Q: The target is the CBM20 domain of AA13 family lytic polysaccharide monooxygenase A from Aspergillus terreus.

Target sequence: TTQASLIPVTFQEFVTTMWGENVFVTGSISQLGSWSTDKAVALSATGYTASNPLWTTTIDLPAGTTFEYKFIKKETDGSIIWESDPNRSYTVPTGCSGTTATAAASWR

Starting minibinder: NPKELRRRKYKRQLKFMIKEIEKIKKKEPKFKEELQELIDFIKELRKSDDDELIDEFVEDFNEELDPNPAATTAKELVDFWEKWKKKQ

Backbone model:
Amino acid sequence: TTQASLIPVTFQEFVTTMWGENVFVTGSISQLGSWSTDKAVALSATGYTASNPLWTTTIDLPAGTTFEYKFIKKETDGSIIWESDPNRSYTVPTGCSGTTATAAASWR
Amino acid sequence: NPKELRRRKYKRQLKFMIKEIEKIKKKEPKFKEELQELIDFIKELRKSDDDELIDEFVEDFNEELDPNPAATTAKELVDFWEKWKKKQ
Repeated sequence: TTQASLIPVTFQEFVTTMWGENVFVTGSISQLGSWSTDKAVALSATGYTASNPLWTTTIDLPAGTTFEYKFIKKETDGSIIWESDPNRSYTVPTGCSGTTATAAASWR
Repeated sequence: NPKELRRRKYKRQLKFMIKEIEKIKKKEPKFKEELQELIDFIKELRKSDDDELIDEFVEDFNEELDPNPAATTAKELVDFWEKWKKKQ
């Protein structure tokens, strides 16, 4: 089997949001915008319910990469709220074609 | 004062709701009368000092509707508004 160079990583963040708030992820690697809020990756609320307030996105990331990340909320007035310290850390797995991964989190 | 912070946040939320519901009303004119009634209520609520009613409305609104205004339909807003009026 051929080792995959990119692994689809699904970021899951549970956070209750008001109508009009949006959730993003940023982090230490360029695929997450290198800690720039302007380049942060938007999560989707497609699976969100009041009892299960799930935000998700899937990003292809280099296998074996270790990076730090945090979630942010963009408020209805445009202001940014960062998740509390410390930064989260994740290592992308390695594997053959078809390998995927999930980075699961809840807002803290 | 935590109560004052919440009041300010909810007043901003009411302002945001007015703006976004106006956009939805323009896009889906079938429900313009019902949506205008809702908008007018929110405007009056925002001017009021009735913190309990403001809290109840904002919290019910956010609980009943998914967080994405761009995906919110006029029908969903009207259904919420009719349900909310009945409860009062």

A: Every structure and outcome here is computed, not measured.

Q: If I introduce M17E into the binder, what happens to binding?

A: M17, in helix 1, rests against target W19. Predicted binding drops sharply, and no reliable bound structure emerges. The likely cause is a charge buried where a nonpolar side chain covered the tryptophan ring.

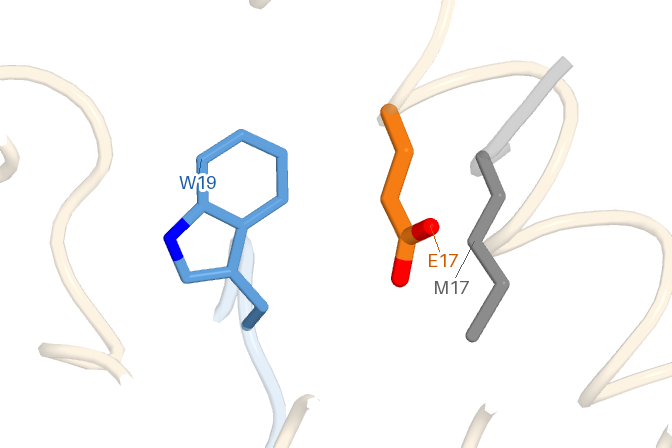
M17E beside target W19, with the old side chain in gray, the new one in orange and target residues in blue. Each close-up shows one of several predicted models, with close polar atoms joined by dashes; the text counts only contacts that most of the models share.

Q: Is the L65I/N68E variant better, worse or the same as the starting design?

A: Both loop residues only graze target W19 beforehand. The prediction is better, and both substitutions carry forward. I65 now sits against W19, while E68 lies on target A45 and hydrogen bonds to its backbone. Either the closer nonpolar fit or the added polar contact could be responsible.

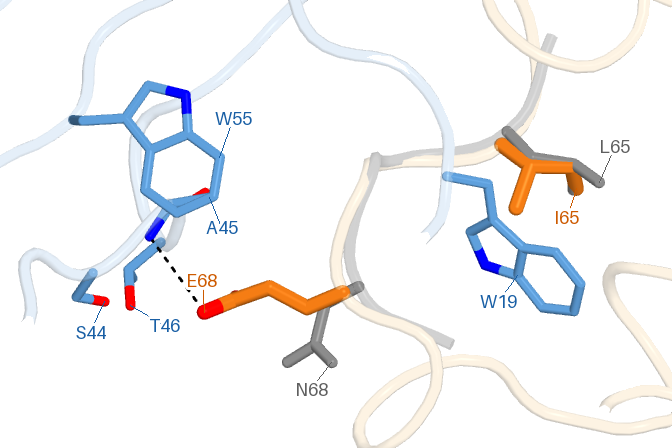
L65I/N68E with target W19, S44, A45, T46 and W55.

Q: Gain, loss or no change from Y10F/F61W?

A: Y10 in helix 1 contacts target M18, and F61 in helix 3 contacts target W19. A large predicted loss. F10 hardly reaches M18. W61 still meets W19, but binder I21 and I24 lose touch with it, and new contacts elsewhere do not compensate. The larger ring may distort the pocket around W19, though Y10F could also contribute.

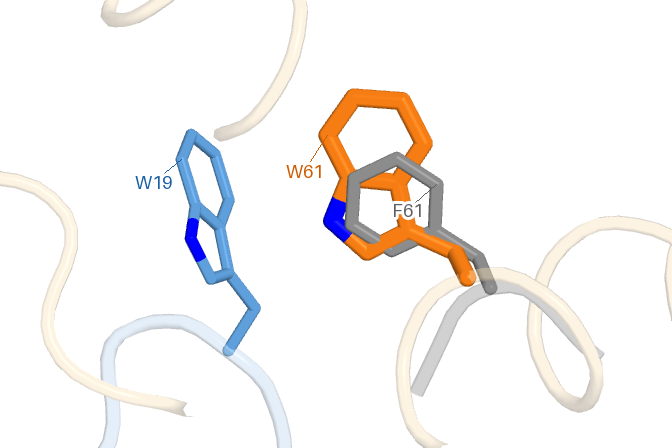
F61W beside target W19.

Q: What happens to binding with F16V/I65F?

A: F16 in helix 1 covers target W19, G20 and T76, and I65 also touches W19. Binding is expected to fall steeply, with no dependable model of the complex. Valine may leave a gap, phenylalanine may crowd the loop, or both.

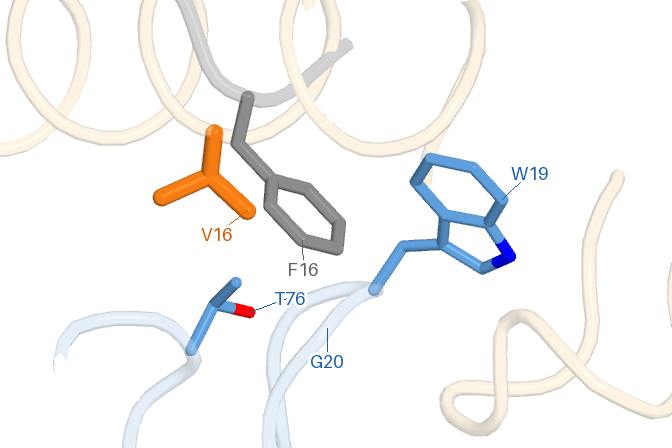
F16V with target W19, G20 and T76.

Q: How does F16S/E63M compare with the best design so far?

A: This replaces the same phenylalanine, along with E63 in helix 3, which only brushes target A50. It is predicted to be far worse, and the binder cannot be placed reliably. Losing the aromatic cover over target W19 seems the likelier cause, though it is not isolated.

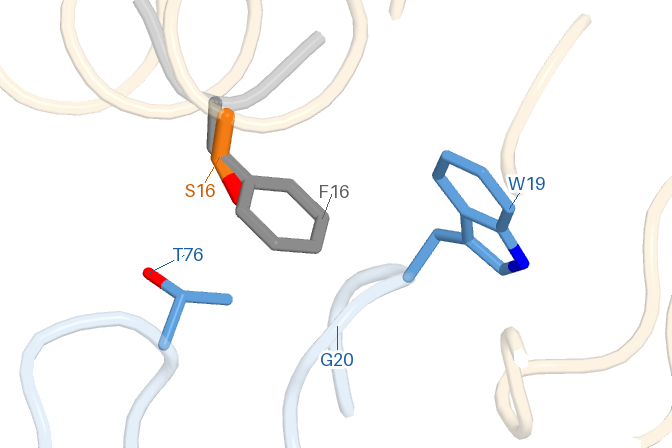
F16S with target W19, G20 and T76.

Q: Is K9N/P67H a gain, a loss or neither?

A: K9 in helix 1 touches target M18 and forms a salt bridge with target E21. Loop residue P67 nestles against target A45, Y48 and W55, its backbone hydrogen bonded to that of G20. The predicted loss is large. N9 makes no lasting contact. H67 hydrogen bonds to target T17 and touches M18 and Y48, but gives up G20, A45 and W55. The new bonds apparently cannot replace proline's compact fit and the salt bridge.

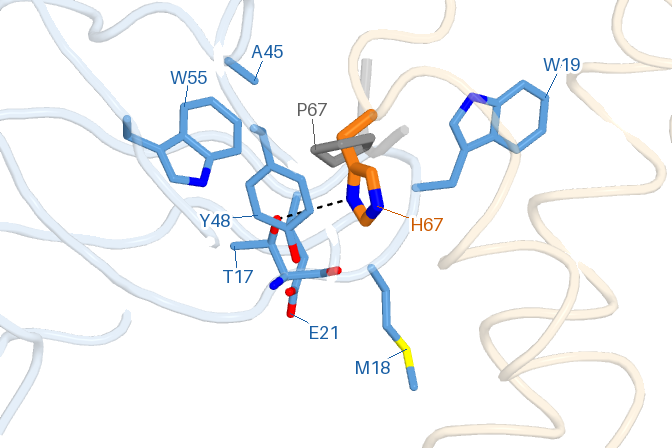
P67H with target T17, M18, A45, Y48 and W55.

Q: If I introduce E68Y/P69L, how does binding respond?

A: In the binder's loop, E68 hydrogen bonds to target A45, and P69 lies against target W19 and G20. Modelled binding decreases. Y68 only skims A45, and L69 keeps W19 but loses G20. Those losses, or a looser loop without proline, probably outweigh additions such as a salt bridge from binder K9 to target E75.

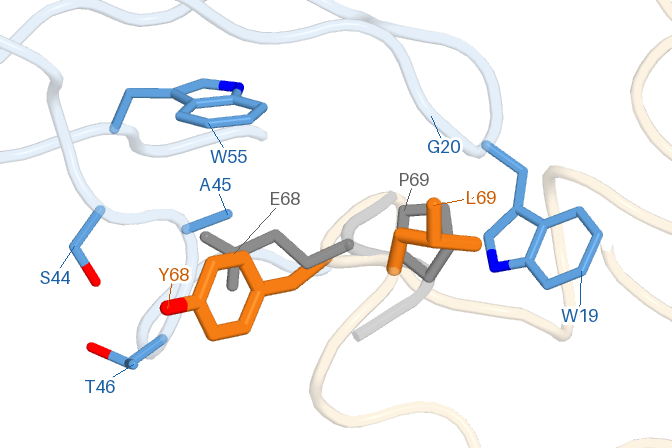
E68Y/P69L with target W19, G20, A45 and W55.

Q: Is the Q13N/E63K variant better, worse or the same?

A: Q13 in helix 1 touches target M18 and hydrogen bonds to the W19 backbone, while E63 just reaches target A50. Worse, by prediction. Both replacements keep those contacts, and the backbone of binder D66 adds a hydrogen bond to W19, so the contacts do not explain the result.

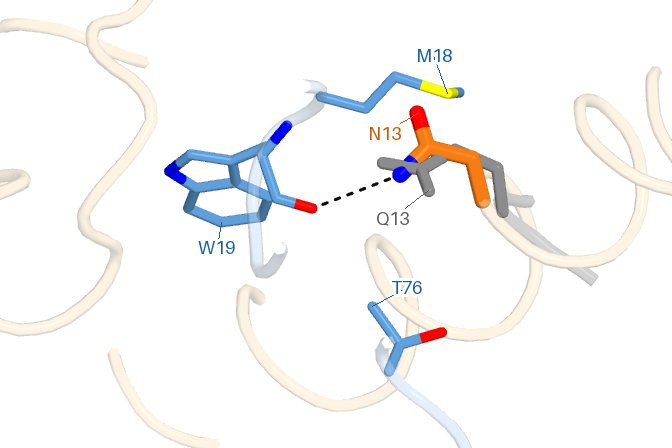
Q13N with target M18, W19 and T76.

Q: Gain, loss or no change from N62Y/E68R?

A: N62 in helix 3 contacts target M18 and hydrogen bonds to the W19 backbone, and E68 bonds to the backbone of target A45. A heavy computed loss, with no trustworthy bound arrangement. Tyrosine is probably too bulky to stand in for asparagine, and arginine cannot accept a hydrogen bond as glutamate can. Either could matter.

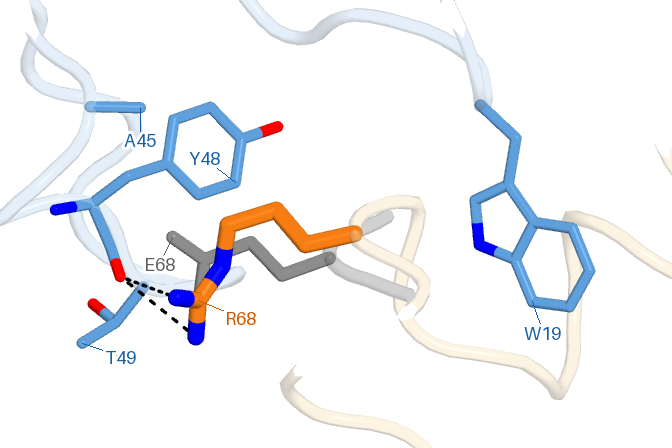
E68R with target W19, A45, Y48 and T49, the old binder laid onto the new pose.

Q: What does F16M/E68V do to binding?

A: It replaces the ring lying over target W19, G20 and T76, and the glutamate bonded to target A45. Predicted binding falls greatly, and the binder's placement becomes uncertain. Methionine lacks a flat aromatic face, and valine's side chain cannot hydrogen bond, so both sites may suffer.

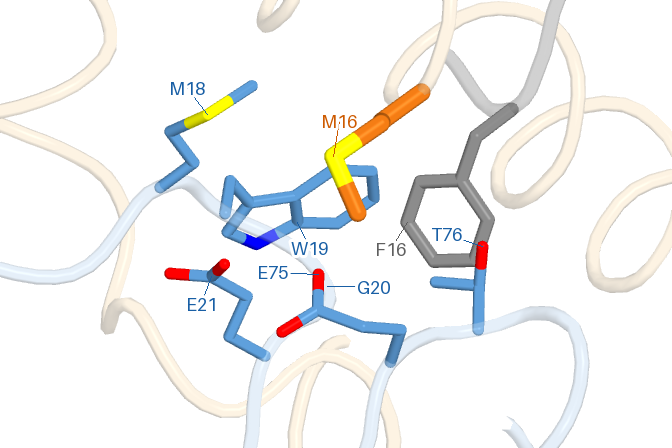
F16M with nearby target residues, including W19, G20 and T76.

Q: Is Q13L/N62G better than the best design so far, worse, or level with it?

A: Q13 and N62 each touch target M18 and hydrogen bond to the W19 backbone. The variant is predicted to be much worse, and no convincing complex forms. Neither new side chain can make those bonds, which may leave the target backbone without partners. Glycine may also weaken helix 3.

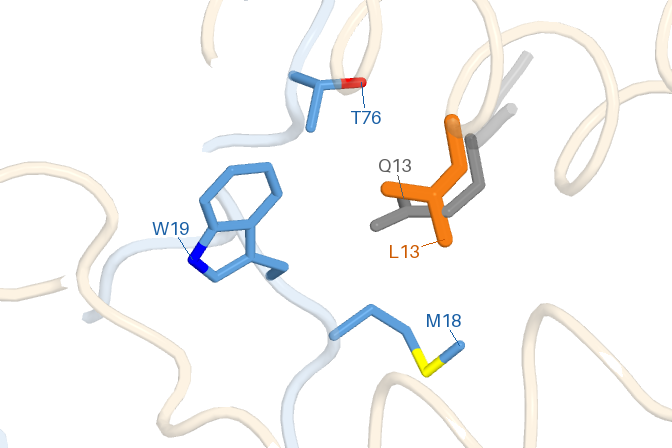
Q13L with target M18, W19 and T76.

Q: Does A71E/W84F bring a gain, a loss or no change?

A: Neither A71 in the loop nor W84 in helix 4 consistently touches the target. A slight predicted gain, so both substitutions are kept. The new residues also lack steady contacts, though binder K9 picks up a salt bridge with target E75. Any benefit is probably indirect and cannot be assigned to either substitution.

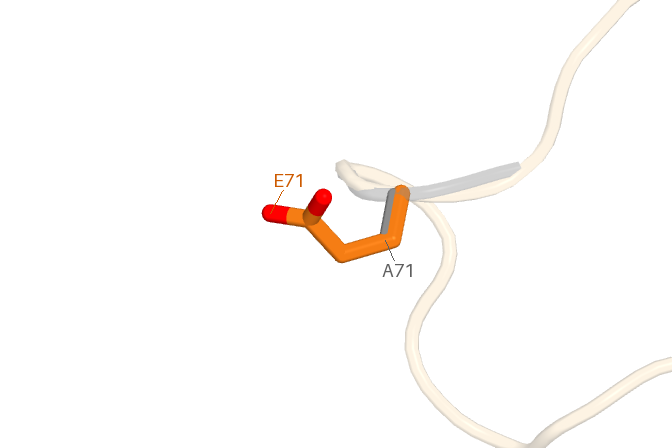
A71E, with no target residue close enough to be drawn.

Q: If I introduce D66P alone, what happens to binding?

A: D66, in the loop, lightly touches target W19 and Y48. Binding is predicted to increase, and D66P carries forward. P66 merely grazes W19, so added contact is not the explanation. Removing the aspartate may help, or proline may steady the loop.

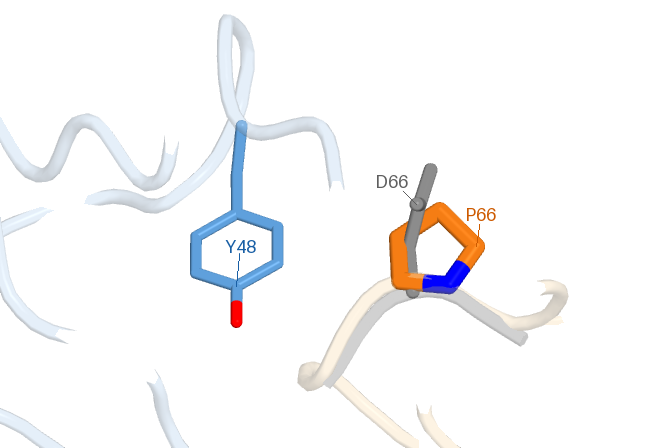
D66P beside target Y48.

Q: Is the K27R/P66K variant better, worse or the same?

A: K27 in helix 1 has no stable target contact, and P66 has only that light touch on target W19. The prediction is about the same, so neither substitution is kept. R27 stays off the interface. K66 hydrogen bonds to W19 through its own backbone, bonds to the backbone of target T46 and leans on Y48, while binder E68 gains contact with target S44. Since lysine does about as well as proline, the earlier gain may owe more to removing aspartate than to rigidity.

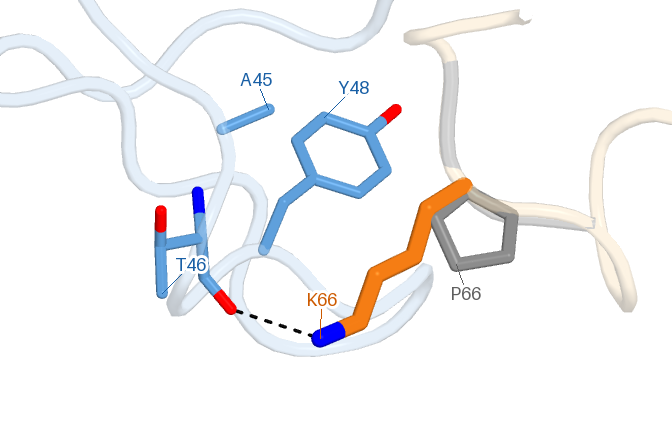
P66K with target A45, T46 and Y48.

Q: Which design is best overall?

A: The one carrying L65I/D66P/N68E/A71E/W84F. It is predicted to bind far better than the starting design, with a confidently modelled interface.

Final sequence: NPKELRRRKYKRQLKFMIKEIEKIKKKEPKFKEELQELIDFIKELRKSDDDELIDEFVEDFNEEIPPEPAETTAKELVDFWEKFKKKQ

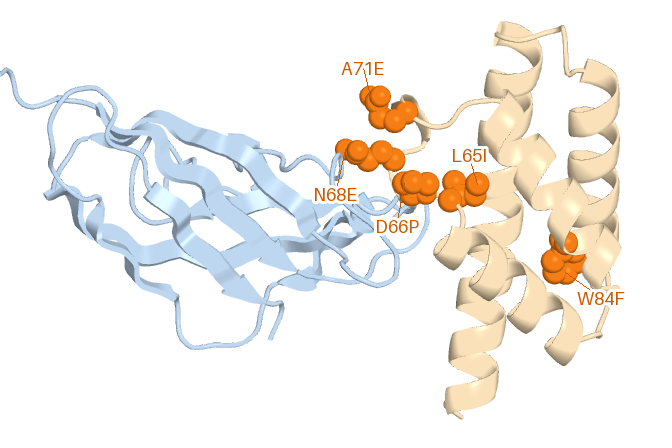
The whole final complex, with the target in pale blue, the binder in pale orange and side chains that differ from the start as orange spheres.

Q: What does this target want from a binder?

A: The predictions favor a snug, largely nonpolar pocket around target W19, lined by binder F16, M17, I21, I24, F61, I65 and P69, with E20 alongside and T72 supplying a hydrogen bond. They favor the amides of binder Q13 and N62 as partners for the W19 backbone, and binder K9 and Y10 against target M18, with the lysine also reaching target E21.

In the binder's loop, they favor a compact proline at 67 against target A45, Y48 and W55, glutamate at 68 for the A45 backbone, and proline or lysine over aspartate at 66.

The clearest thing to avoid is a negative charge at binder position 17. The predictions also disfavor losing the ring at 16, enlarging 61 or 65, changing the amides at 13 and 62, and replacing P67, E68 or P69, although each of those warnings rests on paired substitutions.